# A question at a time: building a binder for the ThiS family protein from Thalassoglobus

Target sequence: MPQIKVEFFGVPRLKAKVPFTHVEAGNVTEMLNALVREVPEFTQACVDEGQLSSECLLSINGVQFTRDVSTPLREGDEVLILSADVGG

Starting antibody, VH and VL: VH: DVQLVESGGGLVQPGGSLRLSCTVSGISISDYSMTWVRQAPGKGLEYIGYISSIDRTNYADSVKGRFTISKDTSKNTVYLQMNSLRAEDTAVYYCARQDFDSLGLDLWGQGTLVTVSS VL: DIQMTQSPSTLSASVGDRVTITCQSSQNIYSGSLLSWYQQKPGKAPKLLIYWASRLQSGVPSRFSGSGSGTEFTLTISSLQPDDFATYYCAGLDAGMRWTFGQGTKLEIK

Computed backbone of the complex, before any changes:
Amino acid sequence: MPQIKVEFFGVPRLKAKVPFTHVEAGNVTEMLNALVREVPEFTQACVDEGQLSSECLLSINGVQFTRDVSTPLREGDEVLILSADVGG
Amino acid sequence: DVQLVESGGGLVQPGGSLRLSCTVSGISISDYSMTWVRQAPGKGLEYIGYISSIDRTNYADSVKGRFTISKDTSKNTVYLQMNSLRAEDTAVYYCARQDFDSLGLDLWGQGTLVTVSS
Amino acid sequence: DIQMTQSPSTLSASVGDRVTITCQSSQNIYSGSLLSWYQQKPGKAPKLLIYWASRLQSGVPSRFSGSGSGTEFTLTISSLQPDDFATYYCAGLDAGMRWTFGQGTKLEIK
Repeated sequence: MPQIKVEFFGVPRLKAKVPFTHVEAGNVTEMLNALVREVPEFTQACVDEGQLSSECLLSINGVQFTRDVSTPLREGDEVLILSADVGG
Repeated sequence: DVQLVESGGGLVQPGGSLRLSCTVSGISISDYSMTWVRQAPGKGLEYIGYISSIDRTNYADSVKGRFTISKDTSKNTVYLQMNSLRAEDTAVYYCARQDFDSLGLDLWGQGTLVTVSS
Repeated sequence: DIQMTQSPSTLSASVGDRVTITCQSSQNIYSGSLLSWYQQKPGKAPKLLIYWASRLQSGVPSRFSGSGSGTEFTLTISSLQPDDFATYYCAGLDAGMRWTFGQGTKLEIK
């Protein structure tokens, strides 16, 4: 199982109450499911039925922003979860 | 009160090295990303790089491979090691805190001048 | 890499005027949370004014406002005060958490 480093900013950081965590996951869906155990307050606030809240963004290895939960993850990948401004 | 104080600037010849320090009081640097920004005389702001709370670093392409950011949390200090200096590296160097909520650089030091000249 | 272009480069105005400074990015700014504005006076460090494209930083007067989305953002000062003559920078944040600054807009007294 790939080990993934997850770092939190904005509202995700306030909810996670830690700057980062590690999980084992082969894709974003598995990552979000694993985060239930590591950072339950983040997932209660920011994840609904395997989907990331529209108020959050992901960045994987600093390449691009995405919300696609099917995105594959590889050993040592670094994921940033940060606030998005969705407007009113 | 939170303060960021840069030091270590000065005159250096091309090809030389210099280490800048950013000493922080009032907050722990272990909780924040710390960023270096420079400004050449009469020019605009240029991002240099950052070090995150988990020691992740990222650098602008113009300095990648020549500059290294590190920190010593016991001294609450961030460092910018500058190697292979060039005339175009002449600037005031600022350190700044990235706020986790706003994502913006909401606290800045007053800067330290680095002059690279033959 | 994102390029940030400000217009105008220099703006002359009088106390009491309304001014608008525009910032255009070469790529779509994915979210307003990634756009900020800074004020800088000669010999001083920059000061954060606006974050998340439109939110005022604590202690910033309400005459400052920001708006925009996508590739075009604006900073507006509704009634200039003597303290507002400075250089203004927009900045965009990319997926790697790297900032790119605009070239700056110098606001001068007329």

Everything below, structures and outcomes alike, is a computer model's prediction of binding; nothing has been measured.

## 1. VH D31Q/I54D/R56D

I hope you don't mind my asking, but does VH D31Q/I54D/R56D reduce how well the binder holds onto the target? In CDR-H1, the backbone of Asp31 hydrogen-bonds to target Arg13. In CDR-H2, Ile54 packs on target Lys5, Glu7 and Phe20, while Arg56 forms salt bridges with target Glu7 and Glu78 and lies against Leu80.

Yes, the predicted hold is much reduced, and the model finds no dependable placement for this candidate. Asp56 probably repels the two glutamates that Arg56 attracted. The starting antibody remains the working design.

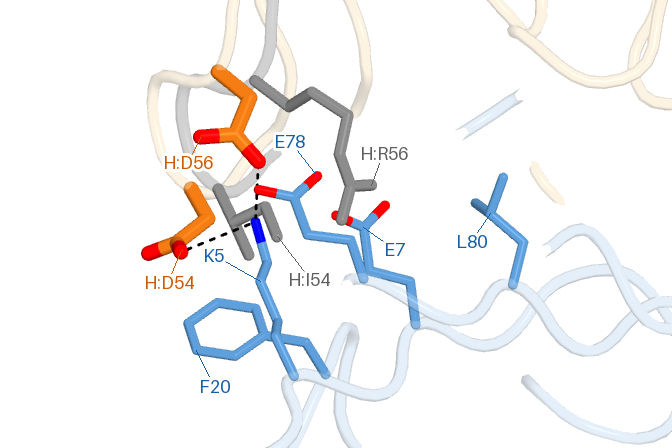
VH R56D and I54D near target Lys5, Glu7, Phe20, Glu78 and Leu80, with old side chains gray, new ones orange and target residues blue. Dashes in these pictures mark polar contacts in a single prediction; the discussion ignores those that don't recur across predictions.

## 2. VH F100Y/L103F with VL G32N

Tighter or looser binding after VH F100Y/L103F and VL G32N? In CDR-H3, Phe100 packs on target Arg13 and shares a backbone-to-backbone hydrogen bond with Gly10, while Leu103 packs on target Phe9. Gly32, in CDR-L1, has only slight contact with target Asp85.

Tighter, by prediction. Tyr100 keeps its contacts and adds Phe9; Phe103 now also reaches target Gly10, Leu82 and Ser83; Asn32 rests on Asp85. Arg56 does lose its salt bridge to Glu7. Larger aromatic contact in CDR-H3 may help, but the three mutations' shares can't be separated. All three carry forward.

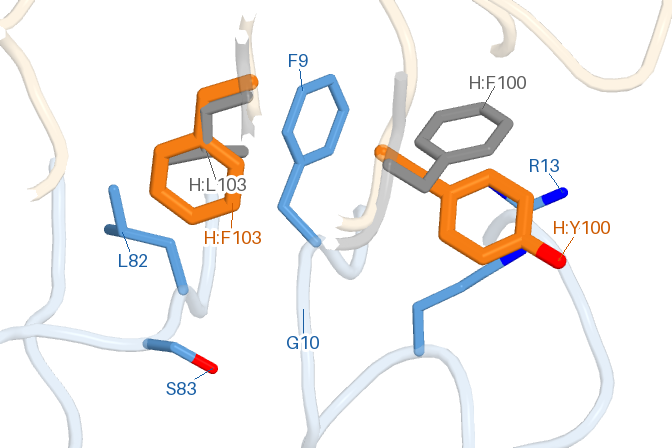
VH F100Y and L103F with target Phe9, Gly10, Arg13, Leu82 and Ser83.

## 3. VH S52W/Y100Q with VL Y30H

Tell me if VH S52W/Y100Q and VL Y30H compromise binding. Ser52, in CDR-H2, only grazes target Glu7. Tyr100 holds the Phe9, Arg13 and Gly10 contacts just described, and Tyr30, in CDR-L1, packs on target Leu57 and Phe65.

Yes, predicted binding is badly compromised, with no reliable pose to read. Gln100 lacks the aromatic ring that Tyr100 sets against Phe9, a plausible part of the loss. The working design is unchanged.

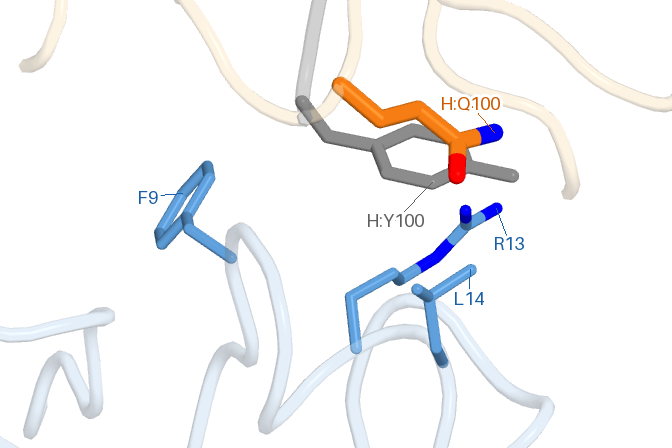
VH Y100Q with target Phe9, Arg13 and Leu14.

## 4. VH S53K/R56Y with VL N32H

Say we engineer VH S53K/R56Y and VL N32H into the binder. Gain, loss, or no real change in binding? Ser53, in CDR-H2, hydrogen-bonds to target Glu7. Arg56 now packs on and salt-bridges Glu78, and its side chain hydrogen-bonds to the backbone of Asn61. Asn32 touches Asp85.

Loss, and a large one in the model, which can't place the candidate convincingly. Tyr56 is neutral, so it cannot replace the salt bridge to Glu78. None of this is kept.

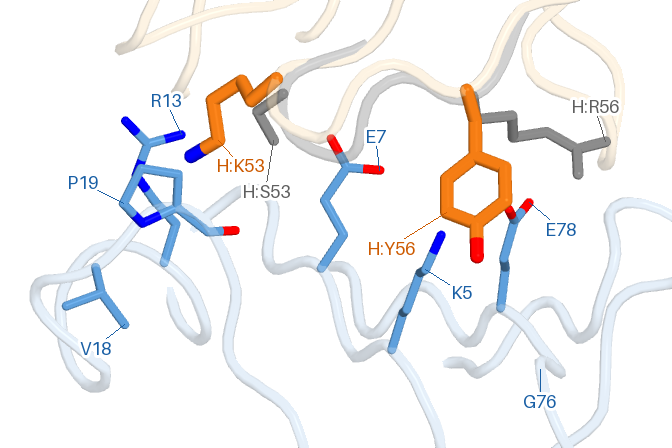
VH R56Y and S53K, laid onto the earlier design's pose, near target Lys5, Glu7, Arg13, Val18, Pro19, Gly76 and Glu78.

## 5. VH R56K/Y100M with VL M97V

Would VH R56K/Y100M and VL M97V help or hurt the interaction with the target? Arg56 and Tyr100 make the contacts already described; Met97, in CDR-L3, packs on target Phe9 and Leu80.

Hurt, severely, by prediction, and again no trustworthy pose emerges. Lys56 keeps the positive charge, so charge alone doesn't explain the result. Perhaps Phe9 is covered less well, since Met100 has no ring and Val97 is smaller than methionine. The working design stands.

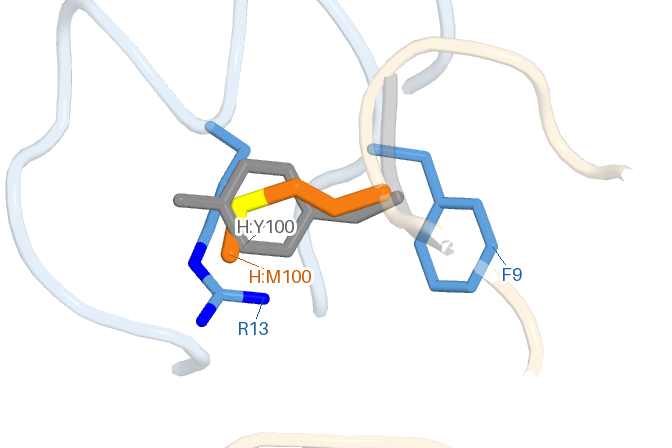
VH Y100M, laid onto the earlier design's pose, with target Phe9 and Arg13.

## 6. VH D31S/S53E with VL G96R

Does the VH D31S/S53E and VL G96R variant weaken or strengthen the association of the binder with the target? Asp31 uses its backbone to reach Arg13, Ser53 bonds to Glu7, and Gly96, in CDR-L3, pairs backbone to backbone with target Gly62.

It weakens it greatly, the model expects, and leaves the binding pose uncertain. Arginine's bulk may not fit where Gly96 sits close to Gly62. The candidate is set aside.

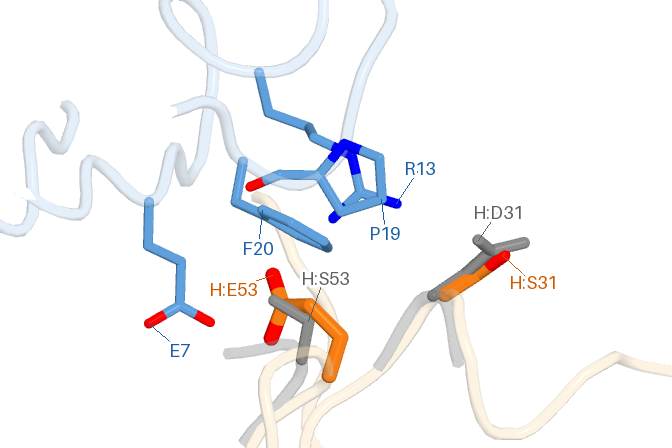
VH S53E and D31S, laid onto the earlier design's pose, near target Glu7, Arg13, Pro19 and Phe20.

## 7. VH Q98L with VL N32G/W99S

Does VH Q98L with VL N32G/W99S reduce how well the binder holds on? Gln98, in CDR-H3, packs on Phe9, and Asn32 on Asp85. Trp99, in CDR-L3, has no steady contact with the target.

Yes, the predicted hold drops sharply. None of the three new residues touches the target steadily. Elsewhere, Ile54 loses Glu78, Phe103 loses Ser83 and VL Ser31 loses Ala84, while Arg56 gains Leu80. This thinning of contacts in both chains probably matters, but no single mutation can be blamed. The working design stays.

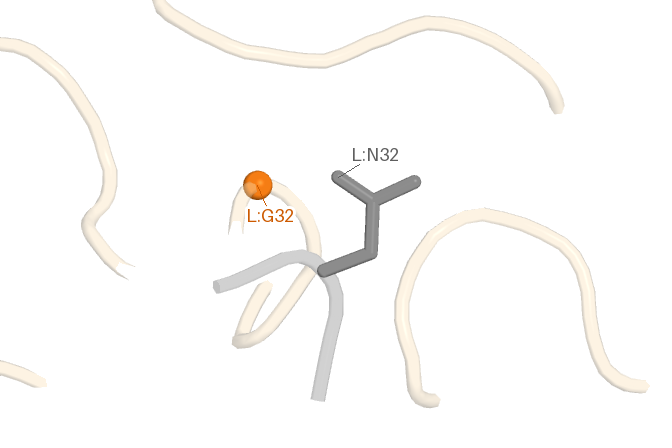
VL N32G, with the old binder laid onto the new pose and no target residue close enough to be drawn.

## 8. VH S33R

Tighter or looser binding after VH S33R? Ser33, in CDR-H1, has only marginal contact with target Phe9.

Neither, really: the prediction is about level. Arg33 packs on Phe9 and forms a salt bridge with Glu7, but Ile54 gives up its own contact with Glu7. Gain and loss may roughly cancel. The mutation isn't carried forward.

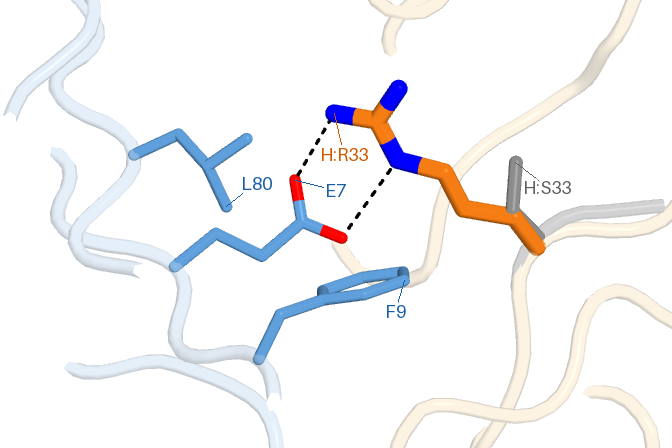
VH S33R with target Glu7, Phe9 and Leu80.

## 9. VH I54L/F103Y with VL Y30H

Tell me if VH I54L/F103Y and VL Y30H compromise binding. Ile54 packs on Glu7, Phe20 and Glu78; Phe103 covers Phe9, Gly10, Leu82 and Ser83; Tyr30 sits on Leu57 and Phe65.

Yes, the model predicts a heavy loss and no clear pose. His30 is more polar than tyrosine beside two hydrophobic residues, which may contribute, but the test doesn't isolate it. The working design holds its place.

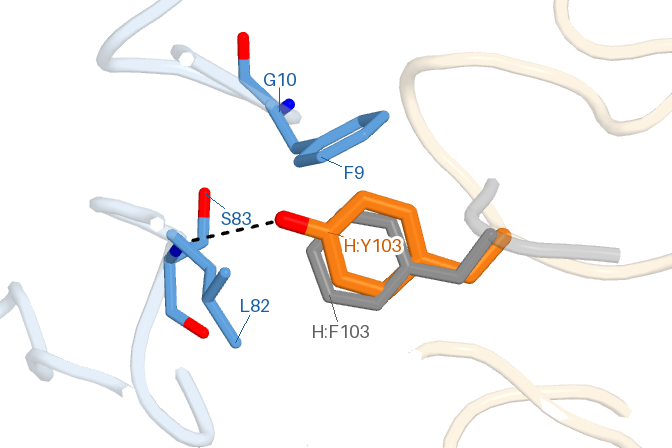
VH F103Y with target Phe9, Gly10, Leu82 and Ser83.

## 10. VH S53K/Q98Y/F103M

Now put VH S53K/Q98Y/F103M into the binder. Gain, loss, or no real change? Ser53 bonds to Glu7, Gln98 packs on Phe9, and Phe103 spans Phe9, Gly10, Leu82 and Ser83.

Loss, again large by prediction, with the complex poorly defined. Met103 gives up the aromatic ring, one possible cause among three changes. Nothing is carried forward.

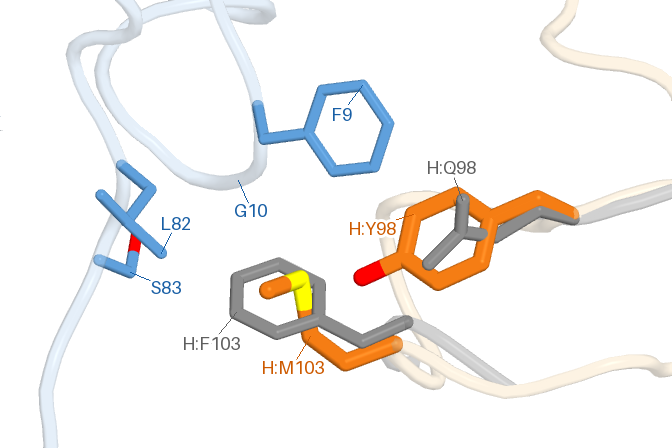
VH F103M and Q98Y, laid onto the earlier design's pose, with target Phe9, Gly10, Leu82 and Ser83.

## 11. VH F103H with VL Y30L/G96A

Would VH F103H and VL Y30L/G96A help or hurt the interaction? The old residues are Phe103 on its four-residue patch, Tyr30 on Leu57 and Phe65, and Gly96 paired with Gly62.

Neither, really; the predicted change is negligible. His103 keeps Phe9, Leu82 and Ser83 but loses Gly10. Leu30 keeps only Phe65, and Ala96 touches Gly62 without the backbone hydrogen bond. Enough contact probably survives to hold the balance. The working design is retained.

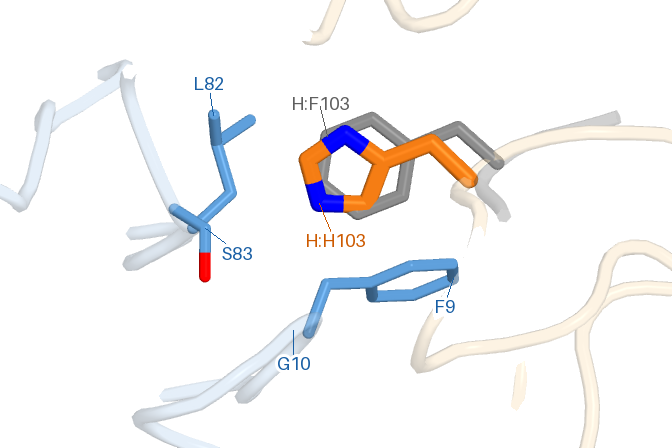
VH F103H with target Phe9, Gly10, Leu82 and Ser83.

## 12. VL L35F/M97F/W99S

Does the VL L35F/M97F/W99S variant weaken or strengthen the association with the target? Met97 packs on Phe9 and Leu80. Leu35, in CDR-L1, and Trp99 make no steady contact.

It strengthens it, the model predicts. Phe97 keeps both contacts and adds Leu82, though Gln98 loses Phe9. Residues 35 and 99 still don't touch the target. Phe97's larger hydrophobic surface is a likely contributor, not a proven one. All three mutations join the working design.

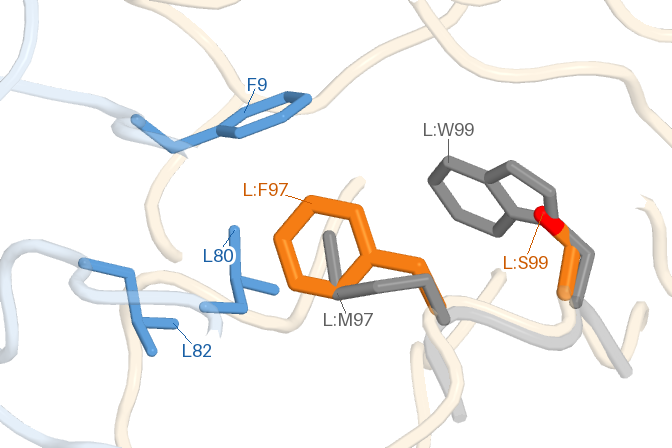
VL M97F and W99S with target Phe9, Leu80 and Leu82.

## 13. VH D31R/S53E/F103V

Does VH D31R/S53E/F103V reduce the binder's hold? Asp31 meets Arg13 through its backbone, Ser53 bonds to Glu7, and Phe103 still covers its four target residues.

Yes, by a wide margin in the prediction. Glu53 gains a salt bridge with Arg13 and packs on Pro19, but Val103 keeps only Phe9, and Tyr100 loses its backbone bond with Gly10. Arg31 now lies near Arg13, where like charges probably repel. The working design is untouched.

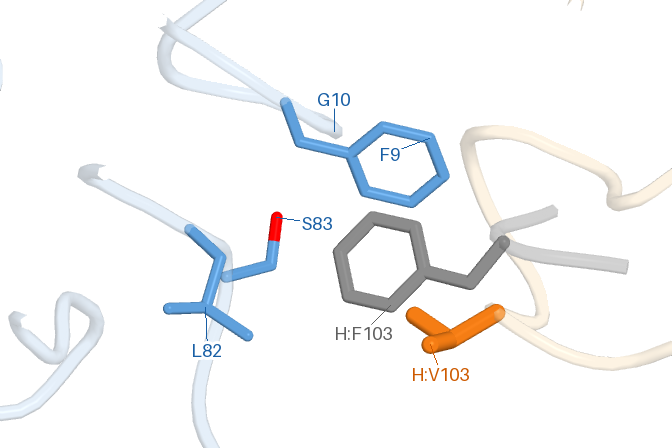
VH F103V with target Phe9, Gly10, Leu82 and Ser83.

## 14. VL S31G

Tighter or looser binding after VL S31G? Ser31, in CDR-L1, packs on target Ala84, and its side chain hydrogen-bonds to the backbone of Asp85.

Looser, and drastically so by prediction, with no settled pose. Glycine has no side chain to make that hydrogen bond, and here no other mutation shares the blame. Serine stays.

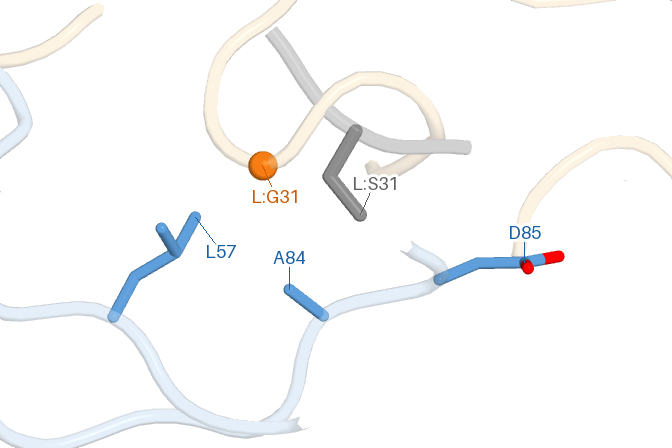
VL S31G, laid onto the earlier design's pose, with target Leu57, Ala84 and Asp85.

## 15. VH F103Y

Tell me if VH F103Y, now on its own, compromises binding. Phe103 packs on Phe9, Gly10, Leu82 and Ser83.

It doesn't; predicted binding improves. Tyr103 keeps all four contacts, and its side chain adds a hydrogen bond to the backbone of Ser83. That extra polar contact, made without giving up the ring, is the likely reason. The mutation is carried forward.

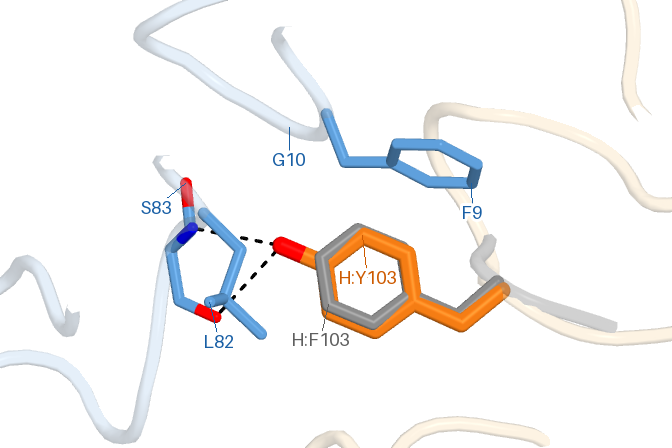
VH F103Y with target Phe9, Gly10, Leu82 and Ser83.

## The final design

This last candidate is the best of all, predicted to bind far better than the starting antibody. It carries VH F100Y/L103Y and VL G32N/L35F/M97F/W99S.

Final antibody, VH and VL: VH: DVQLVESGGGLVQPGGSLRLSCTVSGISISDYSMTWVRQAPGKGLEYIGYISSIDRTNYADSVKGRFTISKDTSKNTVYLQMNSLRAEDTAVYYCARQDYDSYGLDLWGQGTLVTVSS VL: DIQMTQSPSTLSASVGDRVTITCQSSQNIYSNSLFSWYQQKPGKAPKLLIYWASRLQSGVPSRFSGSGSGTEFTLTISSLQPDDFATYYCAGLDAGFRSTFGQGTKLEIK

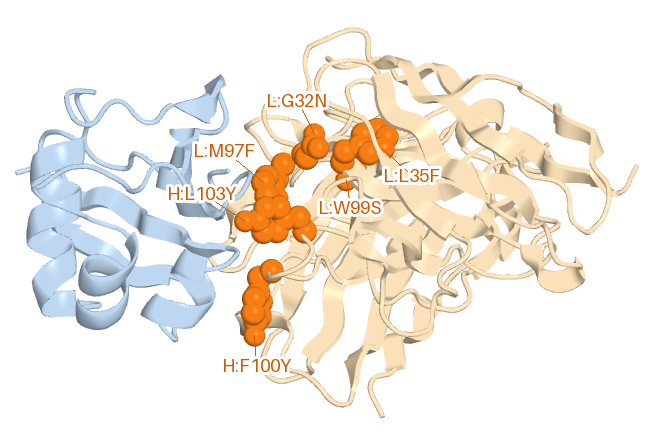
The whole final complex, with the target pale blue, the binder pale orange and the side chains that differ from the start shown as orange spheres.

## What this target wants from a binder

The predictions favor aromatic side chains around target Phe9, Leu80 and Leu82: tyrosine at VH 100 and 103, phenylalanine at VL 97. Only Phe103 to Tyr was tested alone with success; the other gains came in groups.

Beside target Glu78, they favor arginine at VH 56. Aspartate, tyrosine and lysine there all appeared in failing groups, so a positive charge may not be enough. Keep serine at VH 53, since lysine and glutamate each failed twice in company, and isoleucine at VH 54, where aspartate and leucine fared no better.

In the light chain, Ser31 has the clearest support, because its loss alone was costly. At VL 30, a hydrophobic residue looks safer than histidine against Leu57 and Phe65. At VL 96, stay small: alanine was tolerated in a group, while arginine was in one that failed.

Avoid placing arginine at VH 31 near target Arg13, and don't expect a new salt bridge to pay by itself: Arg33 made one and gained nothing overall.